# Substitutions in a nanobody against Phenylobacterium CopC

Target, the copper homeostasis periplasmic binding protein CopC from Phenylobacterium sp.: MSPKLAAVLLTLAASSLGGAAQAHAYLESAAPAVDGMSAPPAEIRITFSEEIVTKFSGLTLKNGAGKKVAVGKPKAGADKSVLIVPVKAKLAPGPYDVEWFCVSADTHRMKGHYRFTVR

Starting binder, a 122-residue nanobody (VHH): QVQLVESGGGLVQAGGSLRLSCAASGSIFGIDFMGWYRQAPGKQRELVAVIIDGDIIRYADSVEGRSTISSDNAKNTVYLQLSSLKPEDTAVYYCNALKISLGRPYTEYDYWGQGTQVTVSS

A model of the two together, with the target as the first chain:
Amino acid sequence: MSPKLAAVLLTLAASSLGGAAQAHAYLESAAPAVDGMSAPPAEIRITFSEEIVTKFSGLTLKNGAGKKVAVGKPKAGADKSVLIVPVKAKLAPGPYDVEWFCVSADTHRMKGHYRFTVR
Amino acid sequence: QVQLVESGGGLVQAGGSLRLSCAASGSIFGIDFMGWYRQAPGKQRELVAVIIDGDIIRYADSVEGRSTISSDNAKNTVYLQLSSLKPEDTAVYYCNALKISLGRPYTEYDYWGQGTQVTVSS
């Protein structure tokens, strides 16, 4: 029987903006990673800091020339904070801009953007 | 400061249609989330339809296929066409415009209309 490893709880310091009662869904992580390099992805995953409403959330993907790249219908992950967007085509090497938007379960709205590079 | 004024509500028979309008006192160009919420008696306010970044349109499941949201930026007006109305569509409908500045400080400019009543009789 294997000994259980002690779980290291890494709590991201969730800094609410201004420390007030403004609850916003923030981008916690993405795959491909923010400002990262990756092989051509089959999907884009964004993990937000709170539960989102997938129907009102999504993203636009643009290549280095600023042209929209076809993406599929947004899906929820098993974790309700995860947005999954299929990529319809194999992405050519180069930079890609992700412009995302979300509606949190408590009806707050947020938007942002980031870049990743396909090698 | 933007003021939003809804109009076009009223009493309508089930199966009927209404066009709601939301006139803004200032430019709606560059609004990040522009759309319609509704609140039925005894229920929480819910998002009905939204235009994101001026071109991405989303609908609640309850109205998809029966509603169309659109904007006329020259008139600073957003419309919600509702058709095949059902008694469960009875609610106060609110126009909302949200502009987000991602600078420092982060800032939200969240504007709401006073609401327009829609009542659907059977």

The site combines a strand surface with neighbouring loops. Target Phe56 and Phe101 form an aromatic patch, covered by binder Leu47, Val50, Ile52, Ile56 and Arg58. Target Arg109 is surrounded by binder Phe33, Tyr37, Asn96, Leu98 and Asp110, while binder Ile100 and Tyr106 meet target Met110. Binder carboxylates pair with three target lysines: Asp32 and Asp53 with Lys111, Asp55 with Lys68, and Asp61 and Glu64 with Lys55.

All structures and binding outcomes here are computational predictions, not assay results. Numbering runs sequentially along each chain and follows no antibody scheme. Each mutant is made from the baseline, the best binder design at that point.

## 1. Phe33→Ile

The Phe33→Ile mutant shows much poorer predicted binding. In the baseline, this CDR1 ring lies against target Arg109. The mutant cannot be placed reliably on the target, so its contacts are unknown. A flat aromatic face suits arginine's planar guanidinium group, and branched isoleucine probably cannot reproduce that fit. Phe33 stays.

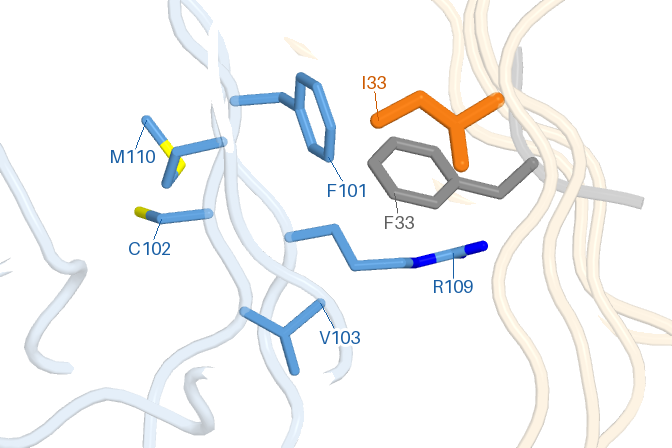
Binder Phe33→Ile, with the old side chain in gray, the new one in orange, and target Phe101, Cys102, Val103, Arg109 and Met110 in blue. These views use one predicted model apiece and draw its polar contacts as dashes; the discussion ignores those that don't recur across predictions.

## 2. Val50→Arg + Ile56→Val + Leu102→Arg + Tyr106→Thr

Given these four substitutions, predicted binding drops sharply. In the baseline, Val50 and Ile56 of CDR2 cover target Phe56 and Phe101. In CDR3, Leu102 grazes target Lys111 and Gly112, and Tyr106 meets target Met110. No dependable complex emerges for the mutant. A long, charged Arg50 could disrupt the aromatic patch, but its effect is not isolated. None is kept.

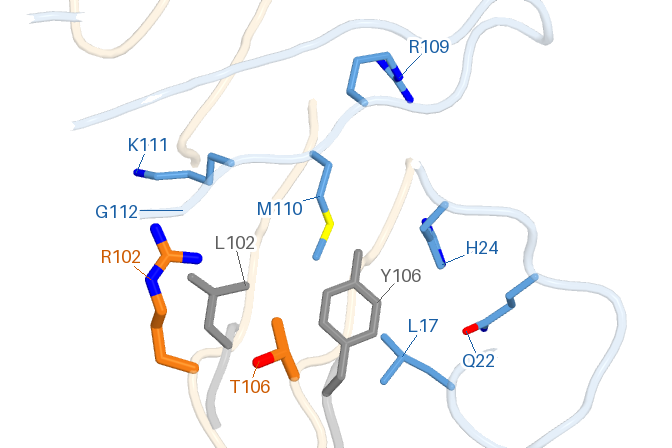
Tyr106→Thr and Leu102→Arg overlaid on the baseline complex, with target residues including Arg109, Met110, Lys111 and Gly112.

## 3. Phe33→Leu

One would expect this mutant to bind far more weakly than the baseline. Leu33 still reaches target Arg109, but the binder shifts and its Arg58 loses contact with target Phe101. Together with the isoleucine result, this suggests that hydrophobicity alone is insufficient at position 33. The baseline stands.

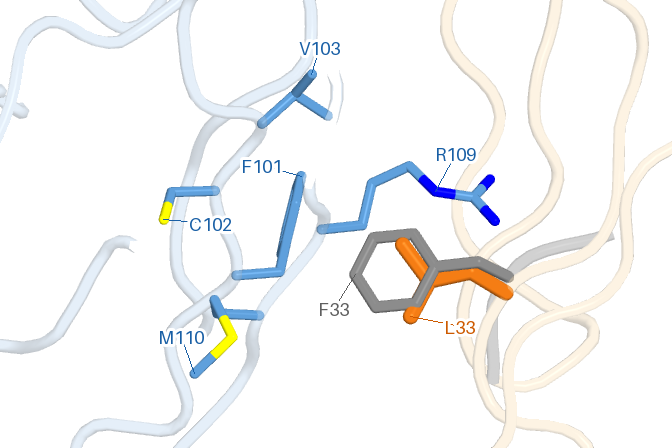
Phe33→Leu beside target Phe101, Val103, Arg109 and Met110.

## 4. Tyr106→Gly

Computed for Tyr106→Gly: tighter binding to the target. The CDR3 tyrosine rests on target Met110, whereas glycine makes no persistent contact. The binder repositions, bringing its Leu102 against target Lys111 and losing the salt bridge from its Asp55 to target Lys68. Removing the ring and freeing the backbone may let the loop settle more favorably. This mutant becomes the baseline.

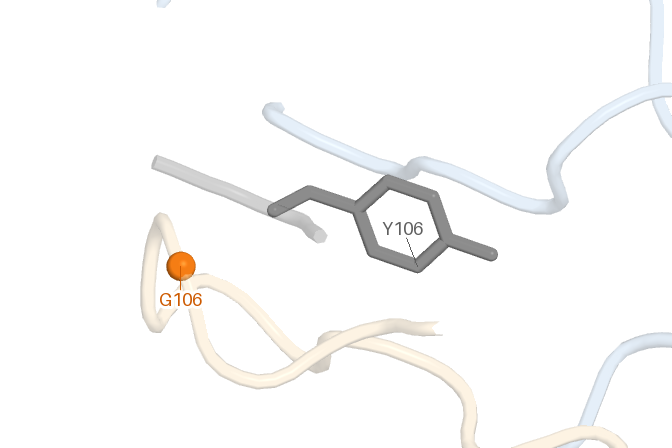
Tyr106→Gly, with the previous binder overlaid on the new complex and no target residue near enough to draw.

## 5. Glu108→Gln

Taken alone, Glu108→Gln is predicted to leave binding about as tight as the baseline's. Glu108 in CDR3 has no lasting target contact, while the glutamine amide forms a hydrogen bond to the backbone of target Arg109. That bond may only repay the cost of taking both groups away from water. The substitution is not adopted here.

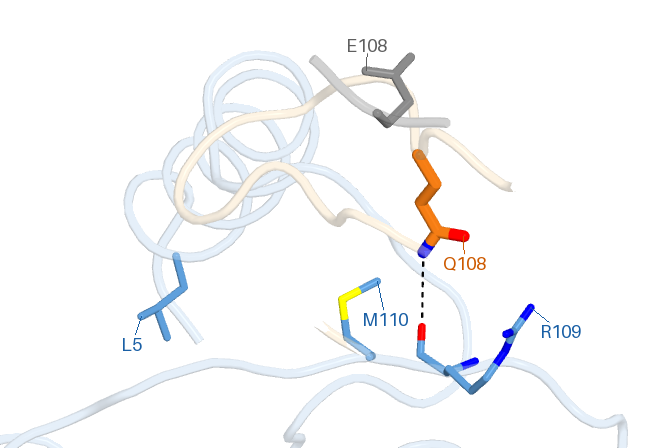
Glu108→Gln with target Leu5, Arg109 and Met110.

## 6. Val50→Leu + Tyr59→Gln + Ser101→Val + Glu108→Leu

This mutant shows poorer computed binding. In CDR2, Leu50 still covers target Phe56, and position 59 still only brushes target Lys55 and Phe56. In CDR3, position 101 stays unengaged and Leu108 makes glancing contact with target Lys4 and Ala7.

Binder Arg58 now leans on target Lys55, giving up target Phe101 and a hydrogen bond to the backbone of target Ser57. Binder Leu102 also leaves target Lys111. These indirect losses may explain the decline, though no single substitution can be blamed. The baseline is unchanged.

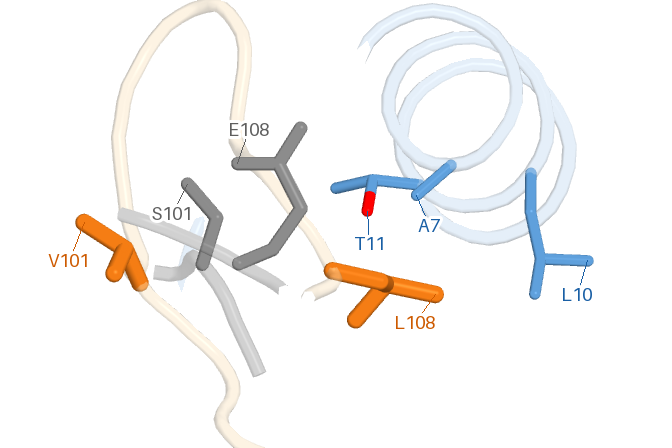
Glu108→Leu and Ser101→Val with target Ala7, Leu10 and Thr11, the previous binder overlaid on the new complex.

## 7. Gly30→Asn + Met34→Leu + Glu108→Gln + Tyr109→Glu

With this set, predicted binding rises. Positions 30 and 34 in CDR1 and 109 in CDR3 have no stable target contact before or after. Gln108 again bonds to the backbone of target Arg109, and a shift brings binder Tyr37 against target Thr107. Since Glu108→Gln alone makes little difference, the gain seems to need at least one companion, perhaps acting through loop shape. All four enter the baseline.

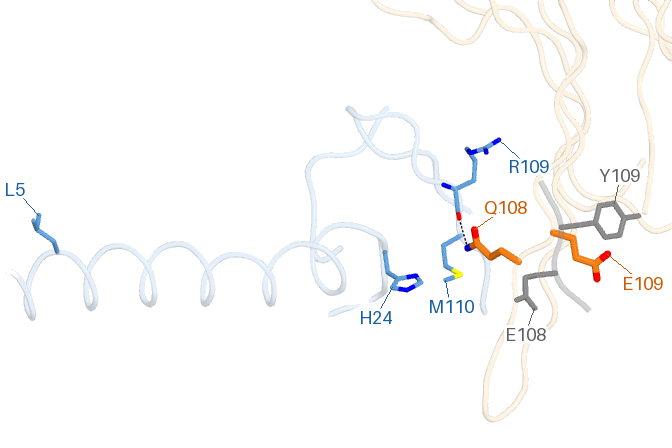
Glu108→Gln and Tyr109→Glu with target Leu5, His24, Arg109 and Met110.

## 8. Ile52→Asp

Compared with the baseline, this mutant is expected to bind much more weakly. Ile52 in CDR2 sits against target Phe101, and with aspartate there is no trustworthy bound arrangement. A carboxylate offers little nonpolar surface and is costly to bury, so it probably suits this ring poorly. Ile52 stays.

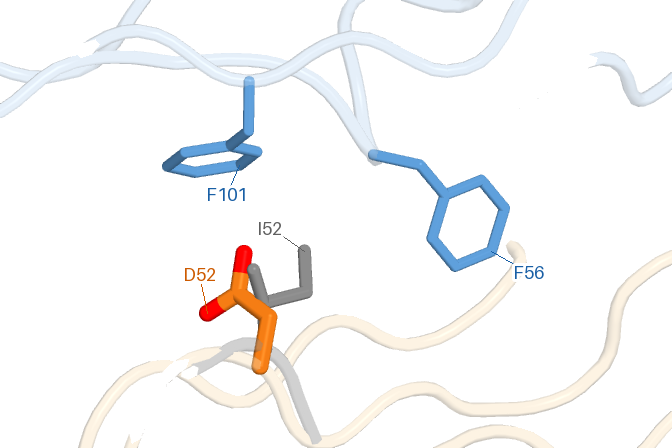
Ile52→Asp overlaid on the baseline complex, beside target Phe56 and Phe101.

## 9. Asp53→Thr

The computed result for Asp53→Thr is tighter binding. Asp53 in CDR2 forms a salt bridge with target Lys111, while threonine has no regular partner. The binder moves, and its Tyr37 and Leu47 lose contact with target Thr107 and Val103, respectively. These losses do not explain the gain. Possibly the bridge is dispensable because binder Asp32 also pairs with that lysine. Thr53 is carried forward.

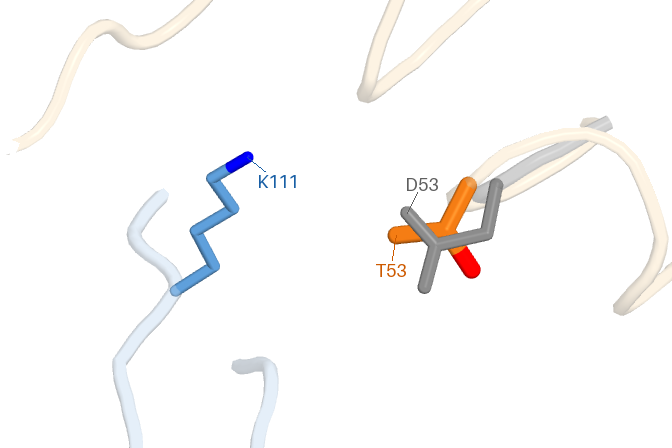
Asp53→Thr beside target Lys111.

## 10. Phe33→Trp

On its own, Phe33→Trp gives a mutant predicted to bind less tightly than the baseline. Phe33 now touches both target Arg109 and Met110. Tryptophan keeps the arginine but trades the methionine for target Val103. The penalty is milder than those for isoleucine and leucine on the starting design, suggesting that an aromatic face helps but the larger ring fits less well. Phe33 is retained.

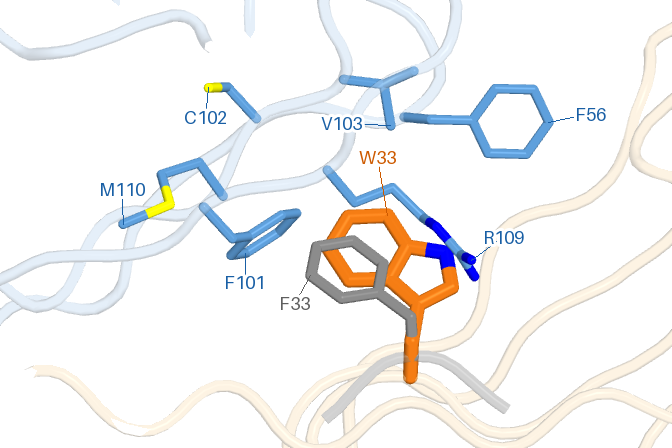
Phe33→Trp with target residues including Phe101, Val103, Arg109 and Met110.

## 11. Ile52→Leu

The Ile52→Leu mutant shows far poorer modelled binding. Leucine still contacts target Phe101, but binder Phe33 loses target Met110. That small change hardly accounts for so large a drop. The two side chains are isomers, so the position of the branch may matter for seating CDR2 and its neighbours. The baseline keeps isoleucine.

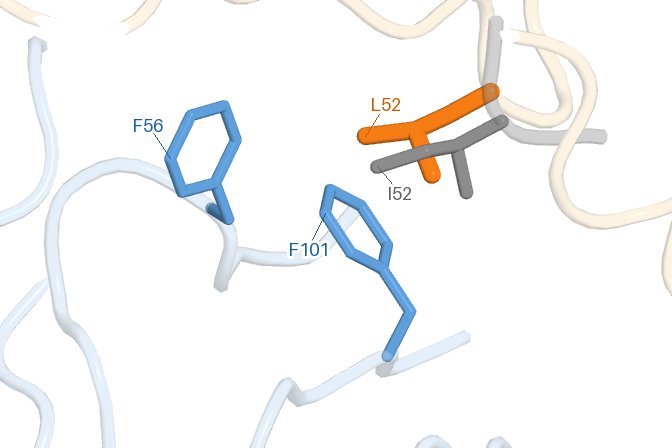
Ile52→Leu beside target Phe56 and Phe101.

## 12. Phe33→Leu + Ile56→Glu + Tyr59→Leu + Ile100→Gln

Predicted binding falls steeply with these substitutions. Leu33 loses target Arg109 and Met110, and Glu56 loses target Phe101. Gln100 only skims target Lys111, where isoleucine covers both it and Met110. As the binder shifts, its Leu102 leaves target Lys111 and its Asp110 no longer pairs with target Arg109.

Hydrogen bonds involving backbone atoms appear between binder Leu59, Tyr37 and Gln108 and target Lys55, Thr107 and Lys111, respectively, and Gln108 also meets target Met110. These gains apparently cannot replace the lost packing and salt bridge. The set is discarded.

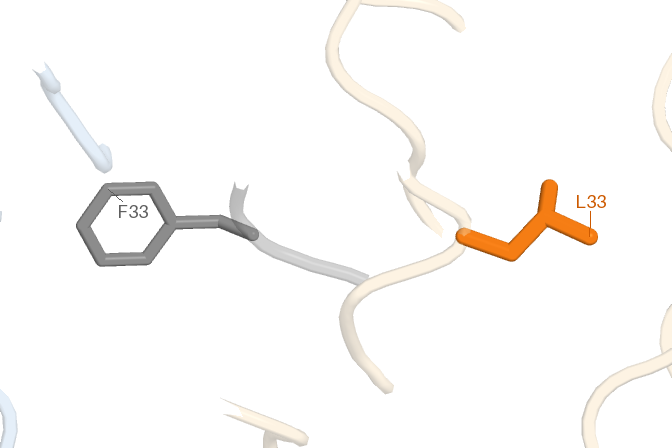
Phe33→Leu, with the previous binder overlaid on the new complex and no target residue within drawing range.

## 13. Phe33→Ile + Asp55→Leu + Asn96→Asp + Gly106→Ala

One would expect far weaker binding from this mutant. In the baseline, Phe33 contacts target Arg109 and Met110, Asn96 hydrogen-bonds to the same arginine, Asp55 again pairs with target Lys68, and Gly106 is unengaged. The mutant's placement is too uncertain to assign contacts. Phe33→Ile is a plausible cause given its earlier result, though the others may contribute. None is adopted.

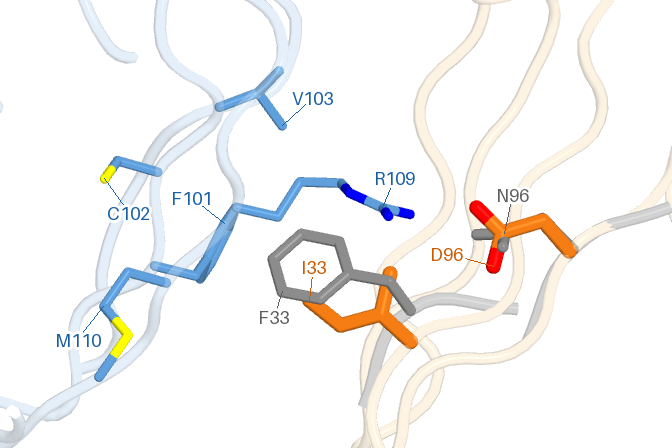
Phe33→Ile and Asn96→Asp overlaid on the baseline complex, with target Phe101, Val103, Arg109 and Met110.

## 14. Phe33→Asp + Ile100→Val + Gly103→Gln + Gln108→Val

Computed for this combination: weaker binding. Asp33 replaces ring packing with salt bridges to target Arg109 and Lys111. The shorter Val100 loses target Met110 and scarcely reaches Lys111. Val108 exchanges the backbone hydrogen bond for contact with target Met110, and position 103 remains unengaged.

In the shifted complex, binder Tyr37 and Leu47 gain target Thr107 and Val103. However, binder Tyr37 and Asp110 release target Arg109, and binder Leu102 releases target Lys111. The new charge pairs seem not to compensate for the disrupted network. The baseline stands.

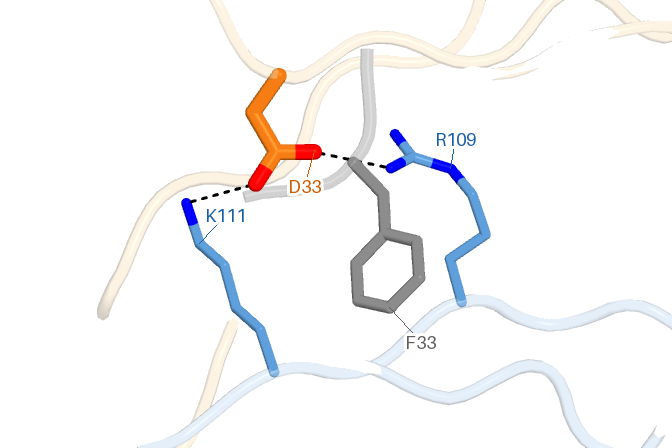
Phe33→Asp with target Arg109 and Lys111, the previous binder overlaid on the new complex.

## 15. Phe33→Met + Arg58→His + Arg104→Ile + Gly106→Asn

Taken together, these substitutions are predicted to make binding much less tight. Baseline Arg58 in CDR2 lies across target Phe56 and Phe101 and hydrogen-bonds to the backbone of target Lys55 and Ser57. Binder Arg104 and Gly106 have no sustained contacts. The mutant yields no reliable complex. Histidine is probably too short for arginine's double role, and Met33 removes the ring beside target Arg109 and Met110, but the effects cannot be separated. Nothing carries forward.

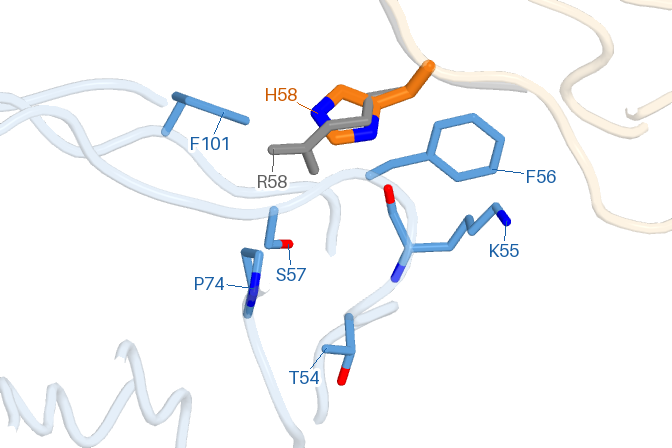
Arg58→His overlaid on the baseline complex, with target residues including Lys55, Phe56, Ser57 and Phe101.

## 16. Ile31→Ser + Thr53→Asn + Ile100→Val + Leu102→Arg

This mutant shows much poorer predicted binding. The binder shifts, with position 31 still unengaged, Asn53 gaining a hydrogen bond to target Lys111, and Val100 keeping target Met110 and Lys111. Arg102 loses leucine's contact with that lysine. Placing a positive charge on this basic stretch may be unfavorable, although no mutant tests it alone. The baseline is retained.

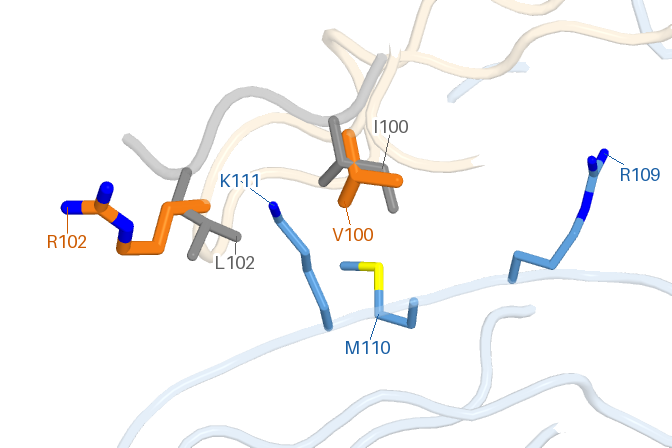
Ile100→Val and Leu102→Arg with target Arg109, Met110 and Lys111, the previous binder overlaid on the new complex.

## 17. Asn96→Pro

Given Asn96→Pro, modelled binding drops greatly. Asparagine's hydrogen bond to target Arg109 gives way to one from the binder backbone. The binder shifts, its Phe33 losing target Met110 and its Gln108 losing the target Arg109 backbone. Binder Tyr37 gains contacts with target Thr107 and Arg109, and binder Leu47 with target Val103. Proline, rigid and lacking a backbone NH, may distort the base of CDR3. Asn96 stays.

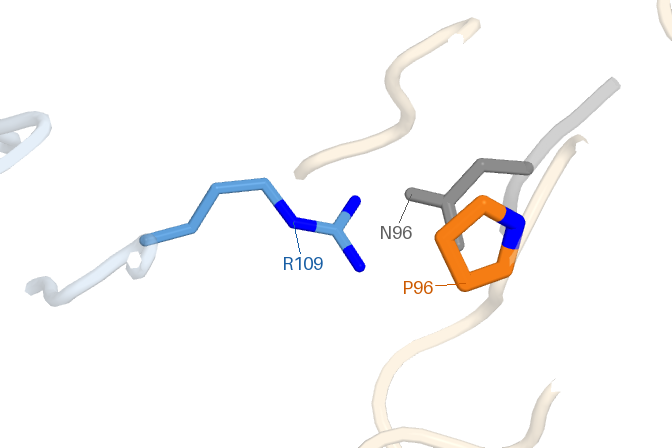
Asn96→Pro beside target Arg109.

## The final design and what the target favors

The best design is mutant 9: QVQLVESGGGLVQAGGSLRLSCAASGSIFNIDFLGWYRQAPGKQRELVAVIITGDIIRYADSVEGRSTISSDNAKNTVYLQLSSLKPEDTAVYYCNALKISLGRPGTQEDYWGQGTQVTVSS

It carries Gly30→Asn + Met34→Leu + Asp53→Thr + Tyr106→Gly + Glu108→Gln + Tyr109→Glu. Its predicted binding is far better than the starting design's, and its interface is modelled with confidence.

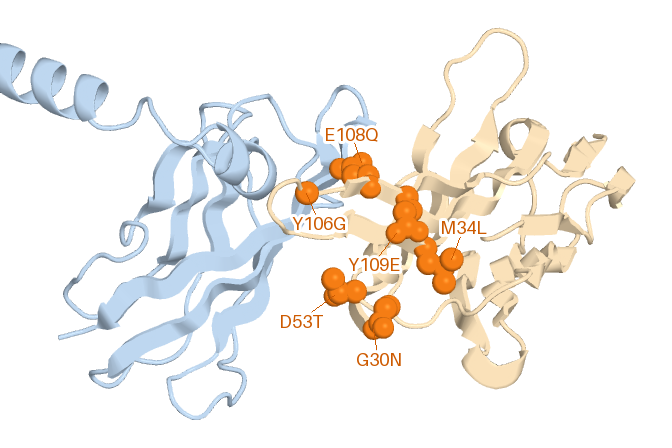
The final complex, with the target in pale blue, the binder in pale orange, and side chains that differ from the start as orange spheres.

Over target Phe56 and Phe101, the predictions favor a closely fitted nonpolar surface from binder Leu47, Val50, Ile52 and Ile56, with Arg58 adding packing and hydrogen bonds to the target backbone. The evidence is most direct for Ile52, where even leucine fares badly.

Around target Arg109, they favor phenylalanine at binder position 33 and asparagine over proline at 96, supported by Tyr37, Leu98, Gln108 and Asp110. Aliphatic Ile100 and Leu102 cover the target's Met110–Lys111 stretch. Acidic Asp32, Asp55, Asp61 and Glu64 meet the target lysines, though none is tested alone.

Some contacts are better given up: the predictions prefer threonine at binder position 53 and glycine at 106, neither of which holds onto the target. They disfavor replacing Phe33 or Ile52 and, less certainly, adding charge at 50, 56 or 102. An extra hydrogen bond or salt bridge does not by itself signal tighter predicted binding, especially when the central packing is disturbed.